# Mutating a minibinder against a putative glycosyl transferase

The target is a putative glycosyl transferase from Lactobacillales.

Target sequence: MIFVTVGTHEQQFDRLIKEVDRLKEENLIQEEVFIQTGYSNYVPKYCKWEKIISYEKMNQFIEESDTIVTHGGPATFMAIIAKGKTPIVVPRQKKFGEHVNDHQMNFCSKISSEGYELSLINDISELQYSLKQEKKTKFYSNNANFLKQLSKIIEDLIV

Starting binder sequence: MSKEEVIDILERLLERLERGGRISREEAEEVRRRFREFVREYEGEEEGYTDQFLVDIAGELLYFLASGDIPEEERRAMIEVLRFILEKLRA

Backbone model:
């Protein structure tokens, strides 16, 4: 199963949702897909979806899914990493009206340089190939206390 | 929206959360909209840029805490990160 989450930002993330739905429509992905769509305008036609899900439902999807695609919200993708999964991260970008700035792109670059495993996608056309390069990597170094690690990473970024 | 207004909102919410109180989904969404007003004004100035980043993360954590079904250990950890963010904003 593939779980896709765009977070709960008030801006749309139609770019990600549309591409996932297109890949499903064209049978370029065979797995069952669930999309948490937030406040986006596009309504998936070929994938299951819900606008907002509970925290426990999100954890259940993370645990049950072999592949997780997420927006670049720091608390979200750090929670996925802390559960021993390597997410495909698609940062929201200012130029597409997805965020008021490019903080998600900047944070994802920093996190990658700090040795956290994630697959970073800025060009949505790359999503198809990242989905085929599935790699189940156990994350051993930071699984004990994700929020202490988040605080440390934030501190490193603001220095 | 001013940095002081953001700090006041975070202080009030954090005190409520620390007493075992809850935040509704509607409240978390409204707070994030107000925080977005603070975040959107900066175009790369280093000091303000960091504060905007911290406020954006705080909004994400408040959304998770508004779920109401978060395990207690994770709830406490998110509250600790919110307190950390608040202290950095005050500095």
């Amino acid at each position: 199963m593939i779980f896709v989450t765009v977070g709960t930002h008030e801006q749309q993330f139609d770019r990600l949702i549309k591409e996932v739905d297109r890949l499903k429509e064209e049978n370029l992905i065979q797995e069952e897909v669930f999309i948490q769509t937030g406040y986006s305008n596009y309504v998936p036609k070929y994938c299951k979806w819900e606008k907002i899900i509970s925290y426990e439902k999100m954890n259940q999807f993370i645990e049950e899914s072999d592949t997780i695609v997420t927006h670049g919200g720091p608390a979200t993708f750090m929670a996925i990493i802390a559960k021993g999964k390597t997410p495909i991260v698609v940062p929201r970008q200012k130029k597409f009206g997805e965020h008021v700035n490019d903080h998600q792109m900047n944070f994802c670059s920093k996190i990658s340089s700090e040795g956290y495993e994630l697959s970073l996608i800025n060009d949505i056309s790359e999503l198809q190939y990242s989905l085929k390069q599935e790699k189940k990597t156990k994350f051993y170094s930071n699984n004990a206390n994700f929020l202490k690690q988040l605080s440390k990473i934030i501190e490193d970024l603001i220095v | 929206m001013s940095k002081e207004e953001v700090i006041d909102i975070l202080e009030r919410l954090l005190e409520r959360l620390e007493r075992g109180g809850r935040i509704s989904r509607e409240e978390a969404e409204e707070v994030r909209r107000r925080f977005r007003e603070f975040v959107r004004e900066y175009e790369g100035e280093e000091e303000g840029y960091t504060d905007q980043f911290l406020v954006d993360i705080a909004g994400e954590l408040l959304y998770f805490l508004a779920s109401g079904d978060i395990p207690e250990e994770e709830r406490r950890a998110m509250i600790e990160v919110l307190r950390f963010i608040l202290e950095k904003l005050r500095a």

Every structure and effect described here comes from comparing computer predictions, not from measurement.

## The central helix and its neighbours

What does I57E+Y63F+I70V+F84H do to the starting binder? In helix 3, I57 touches target P74 and I154, while Y63 meets target T8 and I52 and hydrogen-bonds to the I53 backbone. Loop residue I70 rests on target Y55, and F84 in helix 4 covers target S151, I154 and E155.

The mutant is expected to be a stronger binder and becomes the incumbent, the design to beat. E57 hydrogen-bonds to the target's A75 backbone, and F63 loses its hydrogen bond but adds target Y39. V70 stays on target Y55, while H84 only grazes target S151. No single mutation can be credited.

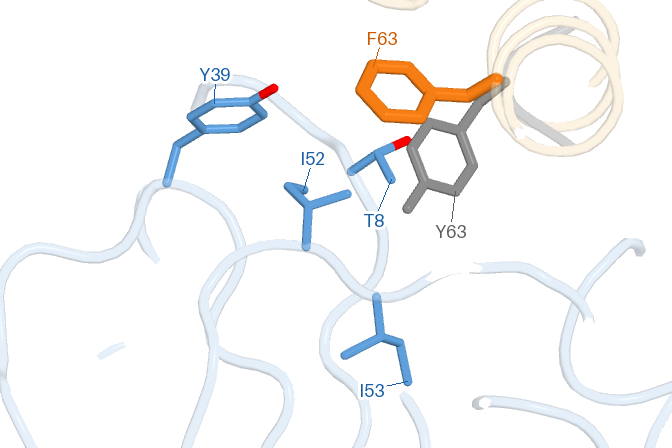
Y63F beside target T8, Y39, I52 and I53, with the old side chain gray, the new one orange and target residues blue. Only one of the repeated predictions is pictured each time, with dashes for its possible hydrogen bonds; the text counts only contacts that most of the models share.

Binder R40, in helix 2, lies against target V100. How does R40K fare?

It is expected to enhance affinity and is kept. Lysine preserves the positive charge but makes no lasting target contact, so the contacts do not explain the gain.

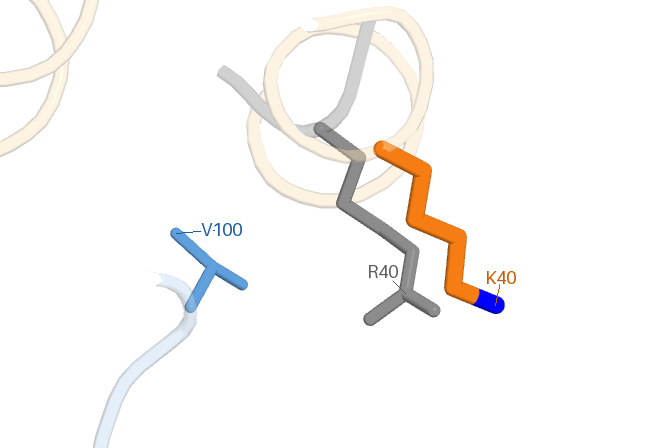
R40K with target V100.

In helix 3, binder T50 touches target L157 and hydrogen-bonds to the I158 backbone. What follows from T50I?

The mutation is predicted to destabilize the complex and is dropped. I50 still touches target L157 but has no hydroxyl, so the lost hydrogen bond is a plausible cause.

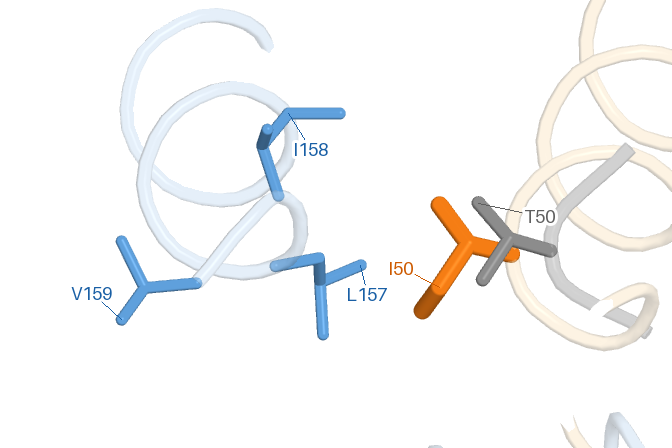
T50I near target L157, I158 and V159.

What about E47Q+D56S+E74A+K88P? In helix 3, E47 has no regular partner, while D56 hydrogen-bonds to target H9, H99 and H103. In helix 4, E74 bonds to target Y55 and N143, and K88 to the target backbone at E155 and L157.

This mutant is expected to be a far weaker binder, so the incumbent stays. The binder settles differently: Q47 remains unengaged, S56 hardly reaches target H9, A74 meets target A82, and P88 meets target I158. Three sets of hydrogen bonds vanish and proline may disturb the helix, but these effects cannot be separated.

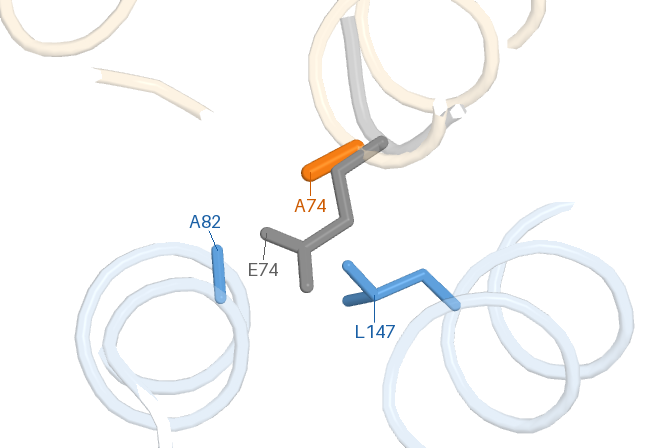
E74A with target A82 and L147, the old binder laid onto the new pose.

Binder E60, in helix 3, hydrogen-bonds to target T8, H71 and T76 and touches A75. What happens with E60Y?

A large reduction in affinity is expected, and the mutation is discarded. Y60 retains only a bond to target T76, and binder helix 2 loses contacts too. The ring is probably too bulky for this site.

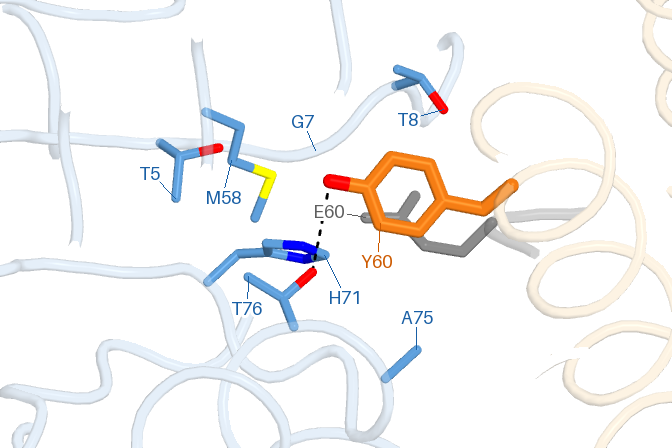
E60Y among target T5, G7, T8, M58, H71, A75 and T76.

## Helices 2 and 3 along the target's loops

Binder V39, in helix 2, leans on target V100. Does V39A matter?

Predicted affinity is essentially unchanged, and the incumbent stands. A39 only brushes target V100 and N101, which suggests that the valine contact contributes little.

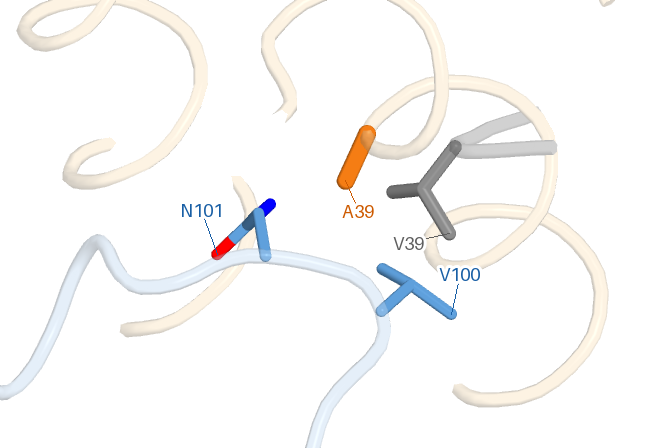
V39A beside target V100 and N101.

How does R32Q+T50A+F53Y+A77V compare? R32 in helix 2 bonds to target T8 and touches H9, and T50 engages target L157 and I158. F53 in helix 3 nestles among target P74, F107 and L157, and A77 in helix 4 meets target L147.

The mutant is expected to be a weaker binder and is set aside. Q32 keeps a bond to target T8, Y53 adds target H103, and V77 adds target F146. A50 loses the backbone bond, as I50 did, and binder E60 lets go of target T8. These losses may outweigh the additions.

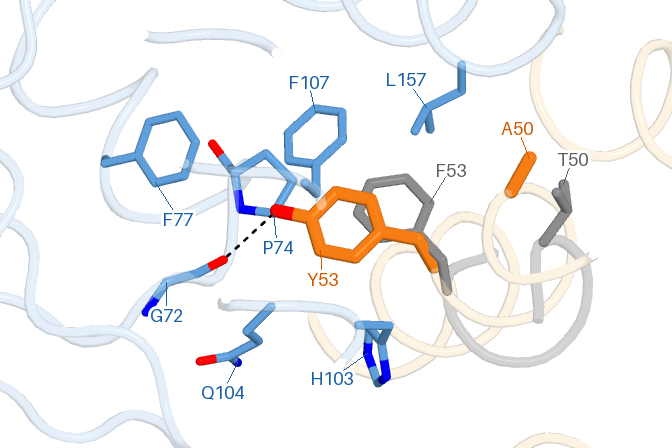
F53Y and T50A with target G72, P74, F77, H103, Q104, F107 and L157.

What is the effect of F53T+F63Y+V70A+H84K? Binder F53 occupies the target's P74, F107 and L157 patch, and F63 touches target T8 and Y39. V70 rests on target Y55, and H84 hydrogen-bonds to target S151.

The combination is predicted to destabilize the complex greatly and is rejected. In the repositioned binder, T53 touches only target H103, Y63 regains the bond to the target's I53 backbone, A70 stays on target Y55, and K84 meets target E155. Removing a ring from the hydrophobic patch is a likely contributor, though it is not tested alone.

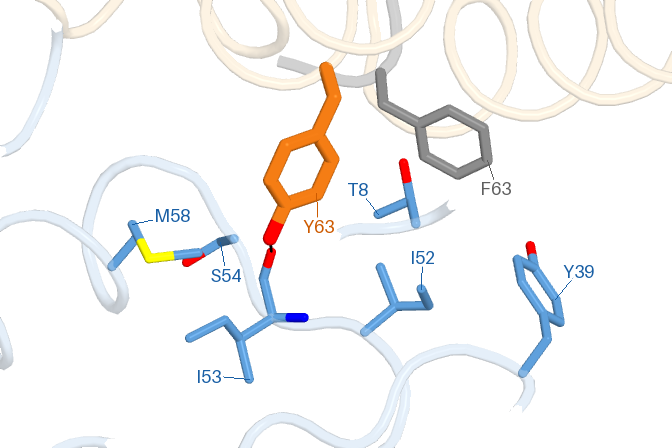
F63Y near target T8, Y39, I52, I53, S54 and M58.

Binder R32 hydrogen-bonds to target T8 and lies against H9. What does R32N do by itself?

This mutation is expected to enhance affinity and joins the incumbent. N32 bonds to the target's T8 backbone and gives up H9. A short amide may make its bond with less loss of freedom than a long, flexible arginine.

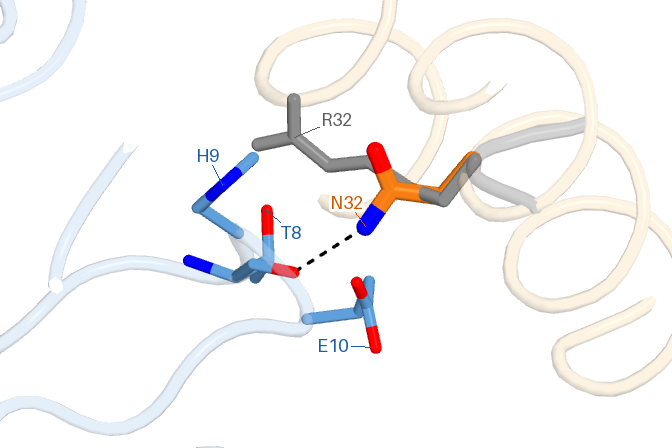
R32N beside target T8, H9 and E10.

Where does V39A+K40R+E43G+E57I lead? In the incumbent, V39 and K40 both touch target V100, and loop residue E43 touches target K94. E57 lies against target G73 and P74 and bonds to the A75 backbone.

The mutant is expected to bind about as strongly, and it is not adopted. A39 and G43 make only glancing contacts, R40 stays on target V100, and I57 trades the hydrogen bond for nonpolar contact with target L150 and I154. Position 57 may accept either chemistry, or the mutations may offset one another.

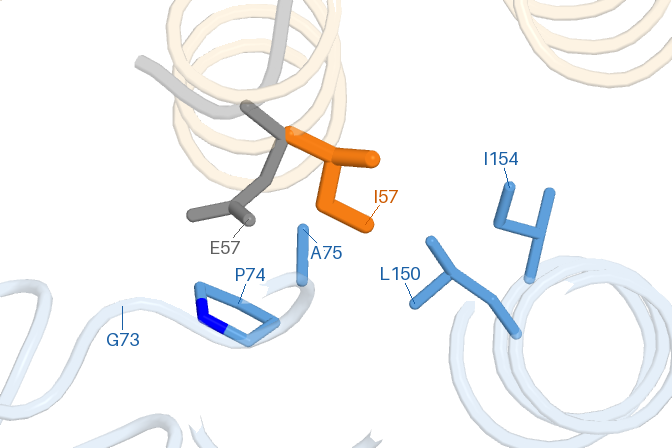
E57I with target G73, P74, A75, L150 and I154.

## Helices 3 and 4 around target Y55 and I154

What comes of E43W+D56L+F64W+S67H? Binder E43 touches target K94, and D56 bonds to target H99 and H103. Further along helix 3, F64 sits against target Y55 and M58, while S67 touches target S54 and bonds to the Y55 backbone.

A far weaker binder is expected, and the incumbent remains. The prediction cannot place the mutant reliably, so its contacts are unknown. Leucine cannot reproduce the bonds of D56, and three larger rings could cause crowding, but neither explanation is established.

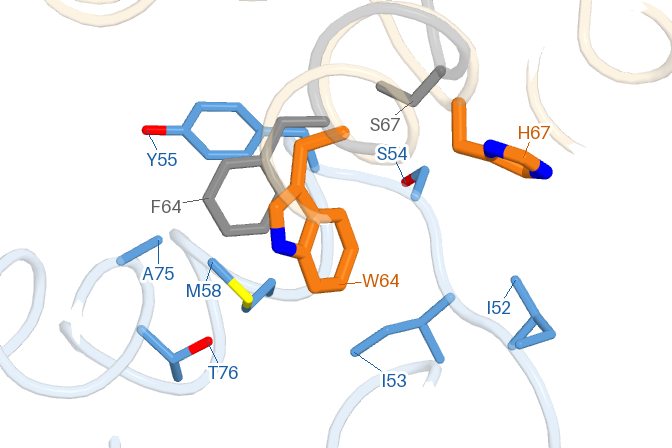
F64W and S67H with target I52, I53, S54, Y55, M58, A75 and T76.

Binder I85, in helix 4, contacts target I154. How does I85E turn out?

It is expected to reduce affinity and is not kept. E85 still reaches target I154, but a carboxylate is costly to strip of water and probably suits that hydrocarbon surface poorly.

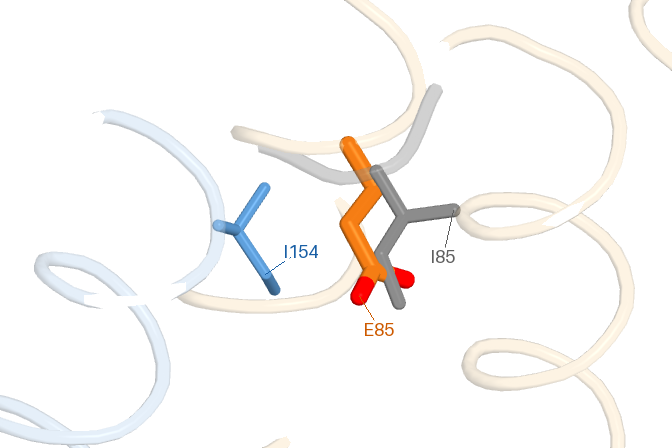
I85E next to target I154.

What does R36G+G48A+F64W+A77G bring? R36 in helix 2 forms a salt bridge with target E10, and G48 in helix 3 has no steady partner. F64 touches target Y55 and M58, and A77 touches target L147.

The set is predicted to stabilize the complex, and all four mutations carry forward. G36 and G77 scarcely reach the target, A48 stays unengaged, and binder T50 loses its backbone bond, which is evidently dispensable here. W64 extends its contacts to target A75, T76 and F146. The broader ring may drive the gain, but its appearance in the E43W mutant too suggests that the accompanying mutations matter.

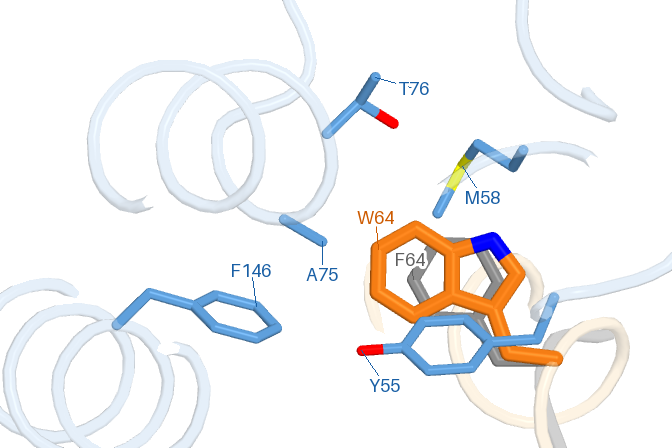
F64W among target Y55, M58, A75, T76 and F146.

How does E43Y+Y49Q+E57Y+E74Y perform? Binder E43 now touches target V100, and Y49 in helix 3 touches target N101. E57 bonds to the target's A75 backbone, while E74 bonds to target Y55 and contacts L147.

The mutant is expected to reduce affinity sharply and is discarded. Y43 and Q49 hardly meet the target, Y57 lies on target P74, A75 and I154, and Y74 leaves target Y55 to bond with N143. The binder moves, pulling T50 and F53 off target L157. The added bulk may force this rearrangement.

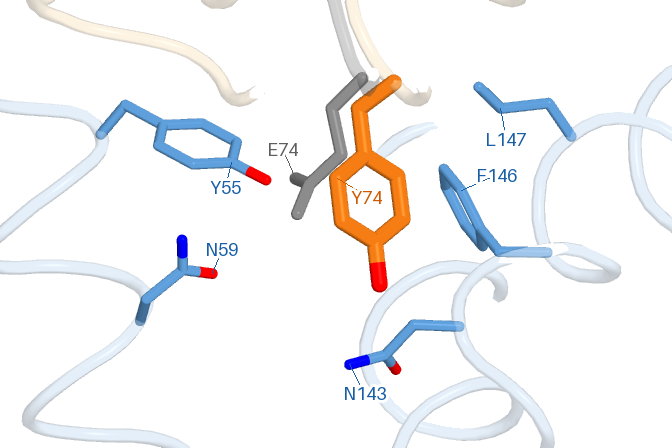
E74Y with target Y55, N59, N143, F146 and L147.

## The target's V100 loop and A75

What results from R34K+V39G+Q52I+E60T? In helix 2, R34 has no persistent contact and V39 touches target V100. In helix 3, Q52 hydrogen-bonds to target N101, and E60 to target T8.

This mutant is expected to be a stronger binder and replaces the incumbent. K34 remains unengaged and G39 only skims target V100, but binder I52 now rests on that valine and binder G44 forms a backbone hydrogen bond with it. T60 sits against target A75 without bonding to T8. A closer fit to the V100 loop may explain the gain, though no mutation is isolated. Since threonine is accepted at position 60, tyrosine's cost more likely comes from size than from lost charge.

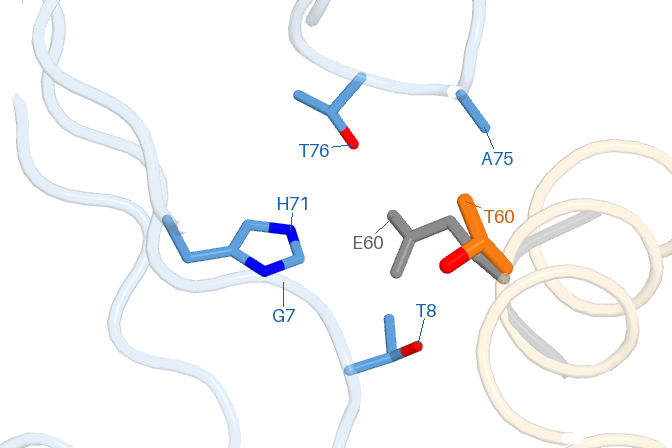
E60T near target G7, T8, H71, A75 and T76.

## What the target wants

That mutant is the best design overall, and it is predicted to bind far more strongly than the starting binder.

Final binder sequence: MSKEEVIDILERLLERLERGGRISREEAEEVNRKFGEFGKEYEGEEEAYTDIFLVDEAGTLLFWLASGDVPEEERRGMIEVLRHILEKLRA

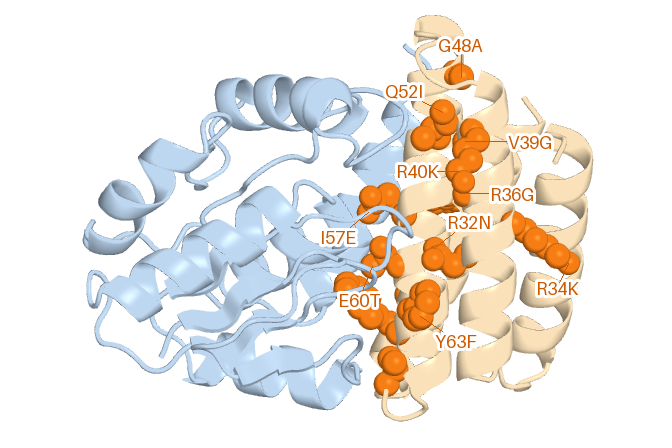
The final complex, with the target pale blue, the binder pale orange and side chains that differ from the start as orange spheres.

The predictions favor a helix 3 with aromatic anchors: F53 against target P74, H103, F107 and L157, F63 against target T8, Y39 and I52, and W64 against target Y55, M58 and F146. Hydrophobic residues suit binder position 85 beside target I154, and apparently position 52 beside target V100. Position 60 accepts a compact threonine, while position 39 needs little side chain.

The favored polar residues include N32 at the target's T8 backbone and T50 near target L157, with lysine preferred to arginine at binder position 40. Binder D56, at target H99 and H103, and E74, at target Y55, also look worth keeping, although they are only replaced alongside other mutations.

The predictions argue against tyrosine at binder position 60, glutamate at 85 and isoleucine at 50. Less certainly, they also disfavor shrinking F53 or removing several hydrogen-bonding side chains at once.